# Side-chain changes at a nanobody interface with flagellar protein FliT

## The starting interface

The target is flagellar protein FliT from a Candidatus Manganitrophaceae bacterium, possibly a single domain of it.

Target sequence: MSELTIYKTICCLSEDLLLFAKTGAWDEMITTEEKRRALIEQVKMLSENGRLTEKESGQKVDLIQRILSADTETKTWVEQRMILLQNGFKTERRLLKTYGSHALS

Starting nanobody (VHH): EVQLQESGGGLVQAGGSLRLSCAASGSISSSAIVGWYRQAPGKQREVVAVIPSSGKTNYVDSVKGRFTISRDNAKNTVYLQMNSLKPEDTAVYYCNVRAYDPGYYDEWGKGTLVTVSS

Numbering is sequential along each chain, not by an antibody scheme. All structures and effects are computed, not measured by experiment.

The nanobody sits on a largely helical surface. Its I33 (CDR1), V47 (framework), and V50, P52 and N58 (CDR2) cover a patch formed by target L19, F20, K22, T23 and A25. On one side, binder S54 and K56 meet target E28 and D27. On the other, CDR3 residues R98, Y100 and Y104 reach target D16 and C12.

Each mutant is built on and compared with the reference, the best design so far. Changed residues are always the binder's.

## CDR1, CDR2 and the salt bridge to target D16

A32->K alters a CDR1 alanine with no steady target contact. The predicted effect on binding is a reduction. No reliable pose emerges, so contacts cannot explain the loss.

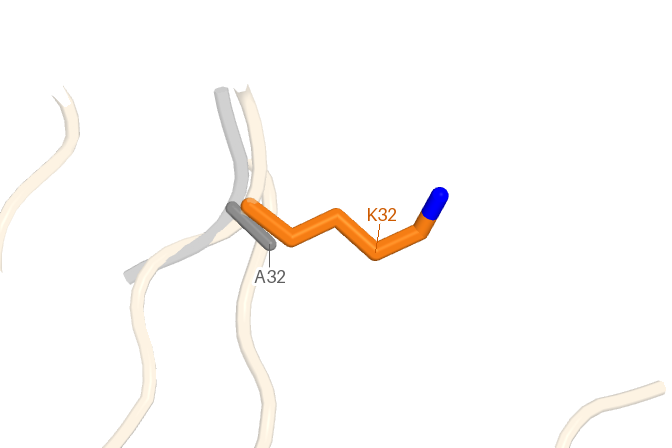
A32->K laid onto the reference pose, with the old side chain gray, the new one orange, and no target residue (blue in close-ups) near enough to draw. Only one of the repeated predictions is pictured each time, with dashes for its possible hydrogen bonds; the description keeps to bonds found in a majority of the models.

I33->L/Y59->V/R98->A changes a residue resting on target F20, a CDR2 tyrosine grazing target T23, and the arginine paired with target D16. With these in place, predicted binding is far weaker, and the nanobody cannot be placed confidently. Alanine cannot form the salt bridge, a plausible cause, although no change is isolated.

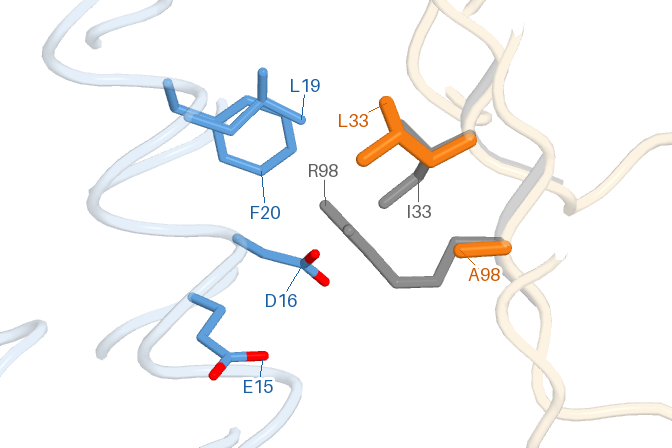
I33->L and R98->A laid onto the reference pose, with target E15, D16, L19 and F20.

P52->W/R98->Y puts aromatics in place of the proline lying against target F20 and E28 and the arginine at target D16. Predicted affinity goes down sharply, with no dependable pose. Crowding by tryptophan, loss of the charge, or both may be responsible.

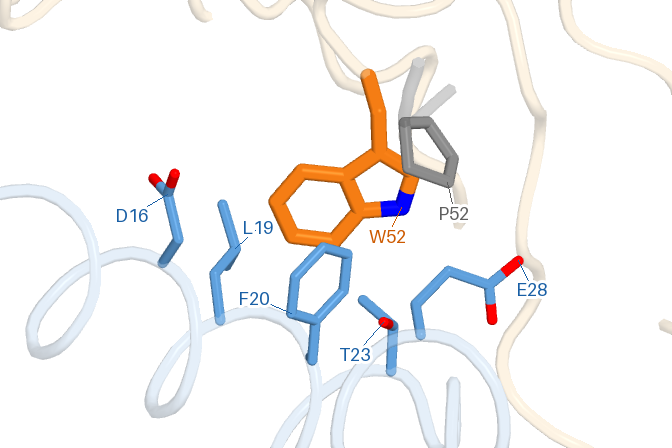
P52->W with target D16, L19, F20, T23 and E28.

P52->V/N58->K/R98->D alters the same two positions and the asparagine covering target T23 and A25. This mutant is expected to bind far worse, and its placement is uncertain. Aspartate would face target D16 with a like charge, though the other changes may also contribute.

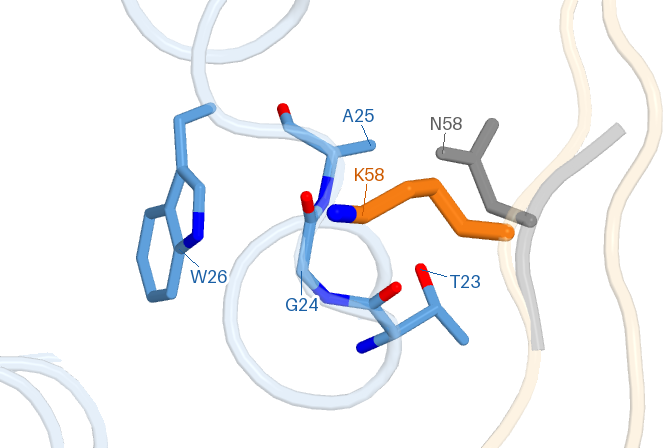
N58->K laid onto the reference pose, with target T23, G24, A25 and W26.

S54->T/R98->Q/Y100->L replaces the serine hydrogen-bonded to target E28, the arginine at target D16, and a tyrosine that both packs against and hydrogen-bonds to target D16 and C12 (the latter through its backbone). Per the model, binding moves steeply downward, leaving no trustworthy pose. Glutamine lacks the charge and leucine the hydroxyl, which together could loosen CDR3.

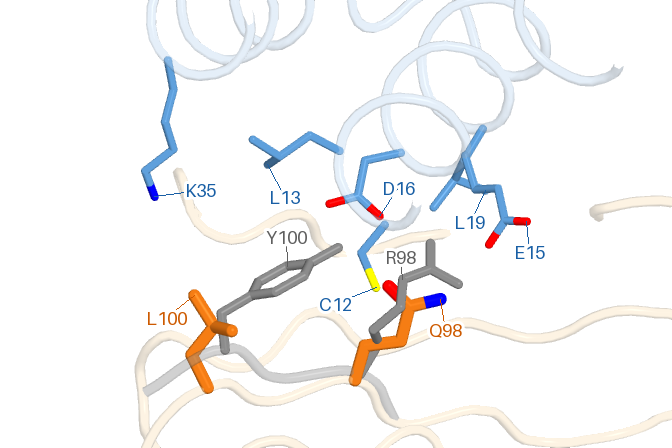
Y100->L and R98->Q laid onto the reference pose, with target C12, L13, E15, D16, L19 and K35.

## CDR2 beside target F20 and E28

P52->N changes only the proline against target F20 and E28. It is predicted to destabilize the complex severely, and no clear pose results. Proline offers a compact nonpolar ring and restrains the backbone, and asparagine probably supplies neither benefit.

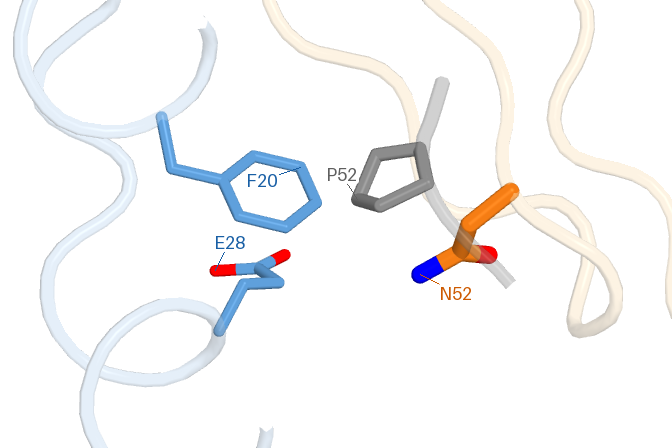
P52->N with target F20 and E28.

S54->Y/R98->L replaces the partners of target E28 and D16. The computed effect on binding is a large reduction, without a credible pose. Tyrosine may be too bulky here and leucine cannot pair with an acid, but their effects are not separable.

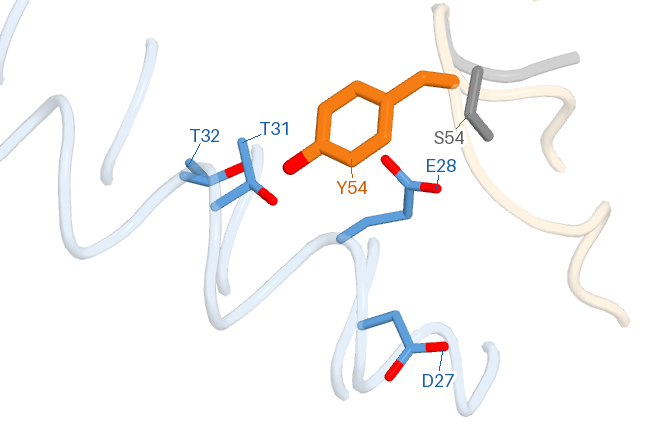
S54->Y laid onto the reference pose, with target D27, E28, T31 and T32.

S54->G removes the hydroxyl that bonds to target E28. With glycine in place, predicted binding is about the same as for the reference, which is retained. Glycine makes no lasting contact, suggesting that this exposed hydrogen bond is worth little.

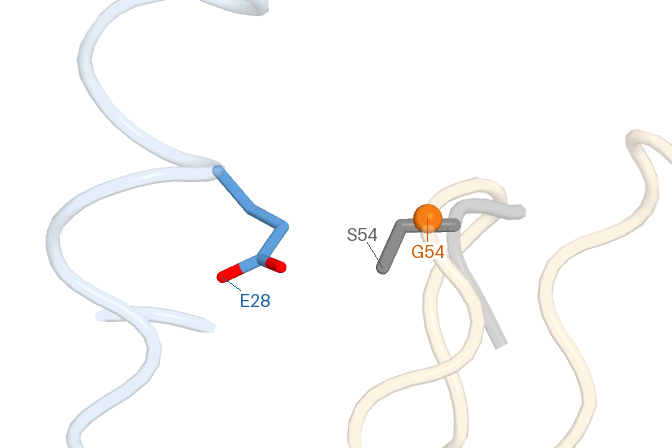
S54->G with target E28.

P52->S puts a small polar residue at the proline's contact with target F20 and E28. Predicted affinity goes down. Serine touches both residues and hydrogen-bonds to target E28, while binder S54 loses its bond to that glutamate and binder K56 now leans on it. The exchange apparently does not make up for the proline ring.

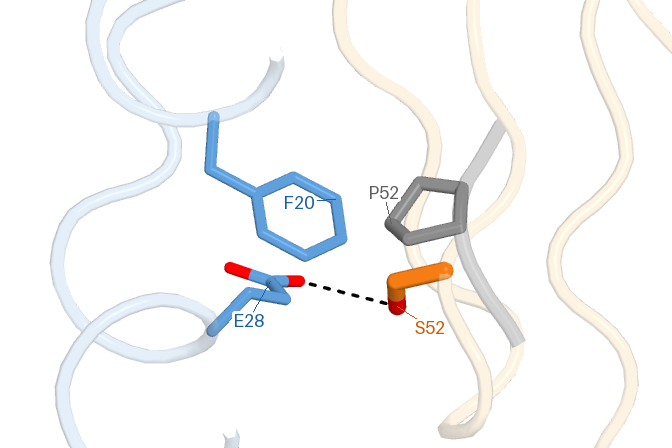
P52->S with target F20 and E28.

## CDR3 along the target helix

Y104->R replaces a CDR3 tyrosine resting on target C12. The mutant is expected to bind better and becomes the reference. Arginine rests on the same cysteine and forms no new salt bridge, so the contacts do not explain the gain. A positive charge may suit a helix bearing target E15 and D16.

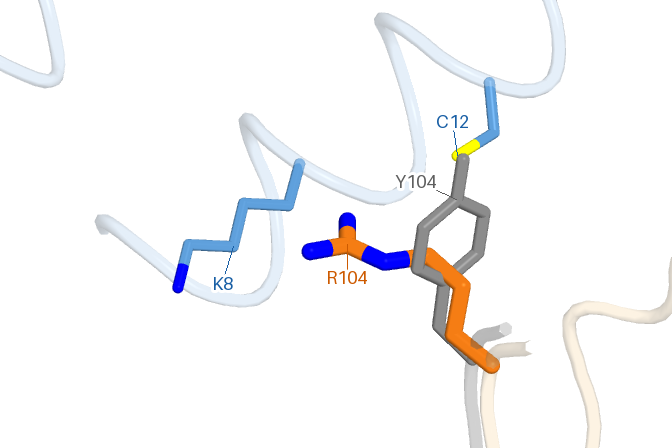
Y104->R with target K8 and C12.

S53->Y/R98->K/R104->A alters a CDR2 serine without steady contacts, the arginine at target D16, and the new arginine on target C12. Per the model, binding moves neither up nor down, and the reference stands. Lysine preserves the salt bridge, suggesting that charge is what position 98 chiefly needs. Y53 meets target F20 and hydrogen-bonds to target T32, perhaps offsetting the contact that A104 gives up.

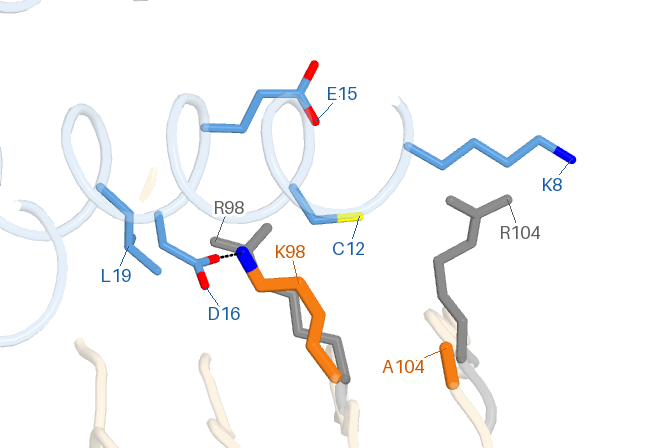
R98->K and R104->A with target K8, C12, E15, D16 and L19.

## The patch around target F20 and T23

P52->I exchanges the ring against target F20 and E28 for a branched nonpolar side chain. The predicted outcome is a strongly destabilized complex with no settled pose. Hydrophobicity is evidently not enough, and proline's shape or rigidity probably matters.

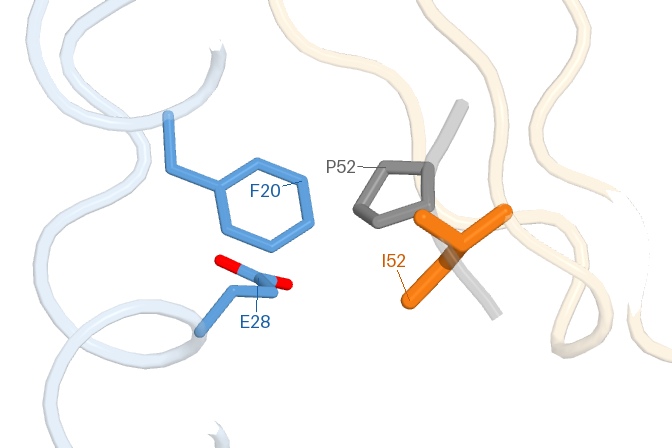
P52->I with target F20 and E28.

I33->F/S53->L enlarges an isoleucine that only brushes target D16, L19 and F20 in this reference, and a serine without steady contacts. The predicted effect on binding is a reduction. F33 reaches target L19, F20, A25 and E28, and the L53 backbone bonds to target E28, but the nanobody shifts. Binder P52 trades target F20 for A25, while binder V47 and V50 lose target K22 and L19, respectively. The added bulk seems to displace existing packing.

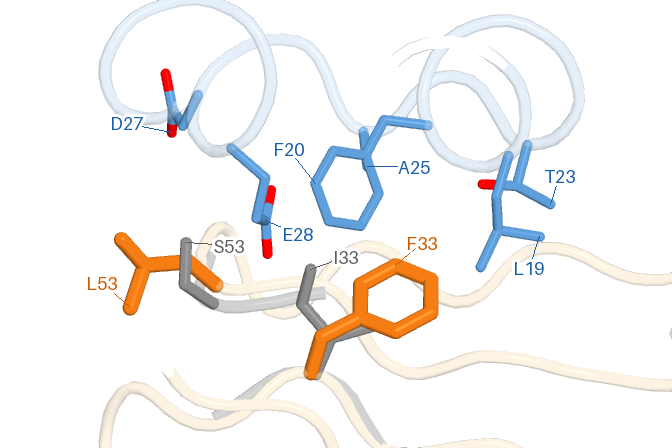
I33->F/S53->L, with the old binder laid onto the new pose, beside target L19, F20, T23, A25, D27 and E28.

N58->H/Y59->A changes the asparagine over target T23 and A25 and the tyrosine skimming target T23. With both in place, predicted binding is stronger, and this mutant becomes the reference. H58 keeps the asparagine's contacts and extends to target E28, adding packing and a hydrogen bond, while A59 still only skims target T23. The polar ring is the likelier contributor, although neither change is tested alone.

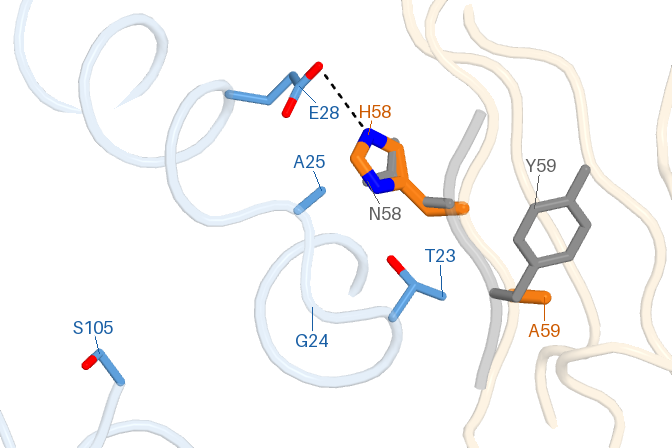
N58->H/Y59->A with target T23, G24, A25, E28 and S105.

## The loops facing target E28 and D16

S54->L/R98->S replaces the serine bonded to target E28 and the arginine, which here engages both target D16 and the backbone of target E15. Predicted affinity falls greatly, and no convincing pose remains. Serine is short and uncharged, a likely cause, though leucine's bulk may also count.

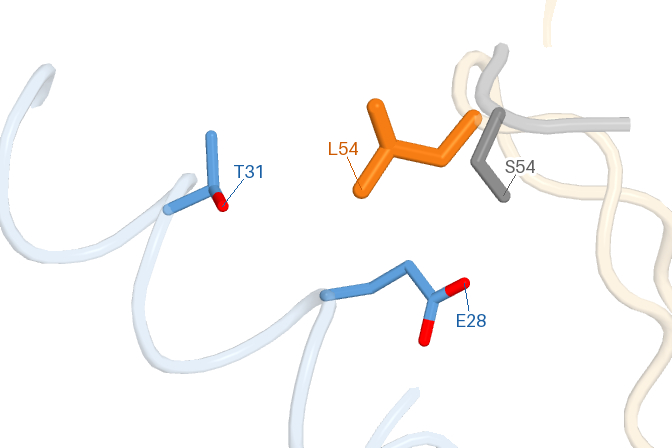
S54->L laid onto the reference pose, with target E28 and T31.

S31->M/A32->K/Y105->S changes two CDR1 residues and a CDR3 tyrosine, none in steady contact with the target. The mutant is expected to bind better and is carried forward. K32 forms a salt bridge with target D16, while M31 and S105 stay clear of the target. Binder I33 gains packing on target L19 and binder P102 on target K8, whereas binder Y100 loses target L13. Because A32->K alone lowers predicted binding in the starting design, any benefit from lysine probably depends on the accompanying or earlier changes.

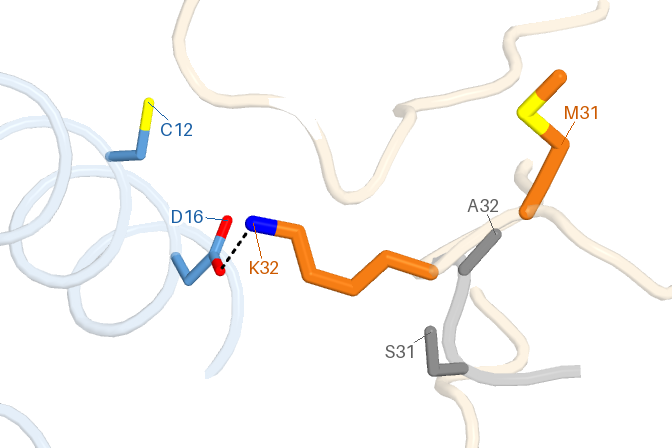
A32->K and S31->M with target C12 and D16.

## What the target favors

The best design carries S31->M/A32->K/N58->H/Y59->A/Y104->R/Y105->S. Its interface is modelled with confidence, and its predicted binding is far better than at the start.

Final sequence: EVQLQESGGGLVQAGGSLRLSCAASGSISSMKIVGWYRQAPGKQREVVAVIPSSGKTHAVDSVKGRFTISRDNAKNTVYLQMNSLKPEDTAVYYCNVRAYDPGRSDEWGKGTLVTVSS

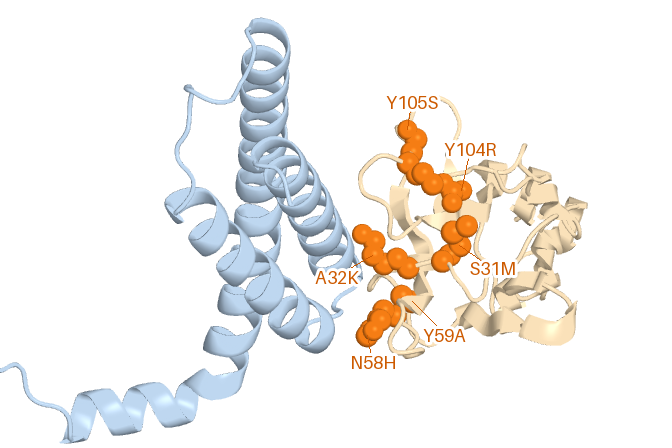
The final complex, with the target pale blue, the binder pale orange, and side chains that differ from the start as orange spheres.

The predictions favor positive charge opposite the target's acids: binder R98 and K32 at target D16, and binder K56 at target D27. Lysine appears acceptable at binder position 98, whereas every neutral or acidic replacement accompanies a large predicted loss, though always alongside other changes. Arginine is preferred to tyrosine at position 104, despite making no steady contact in the final model, where binder P102 lies against target K8 and T9.

The patch around target L19, F20 and T23 appears to suit modest nonpolar side chains, supplied by binder I33, V47, V50, P52 and V60. Binder H58 fits beside target A25 and E28, although its hydrogen bond is absent from the final model, and position 54 accepts serine or glycine. The predictions argue against replacing P52, removing the charge at position 98, or enlarging positions 33 and 53 together.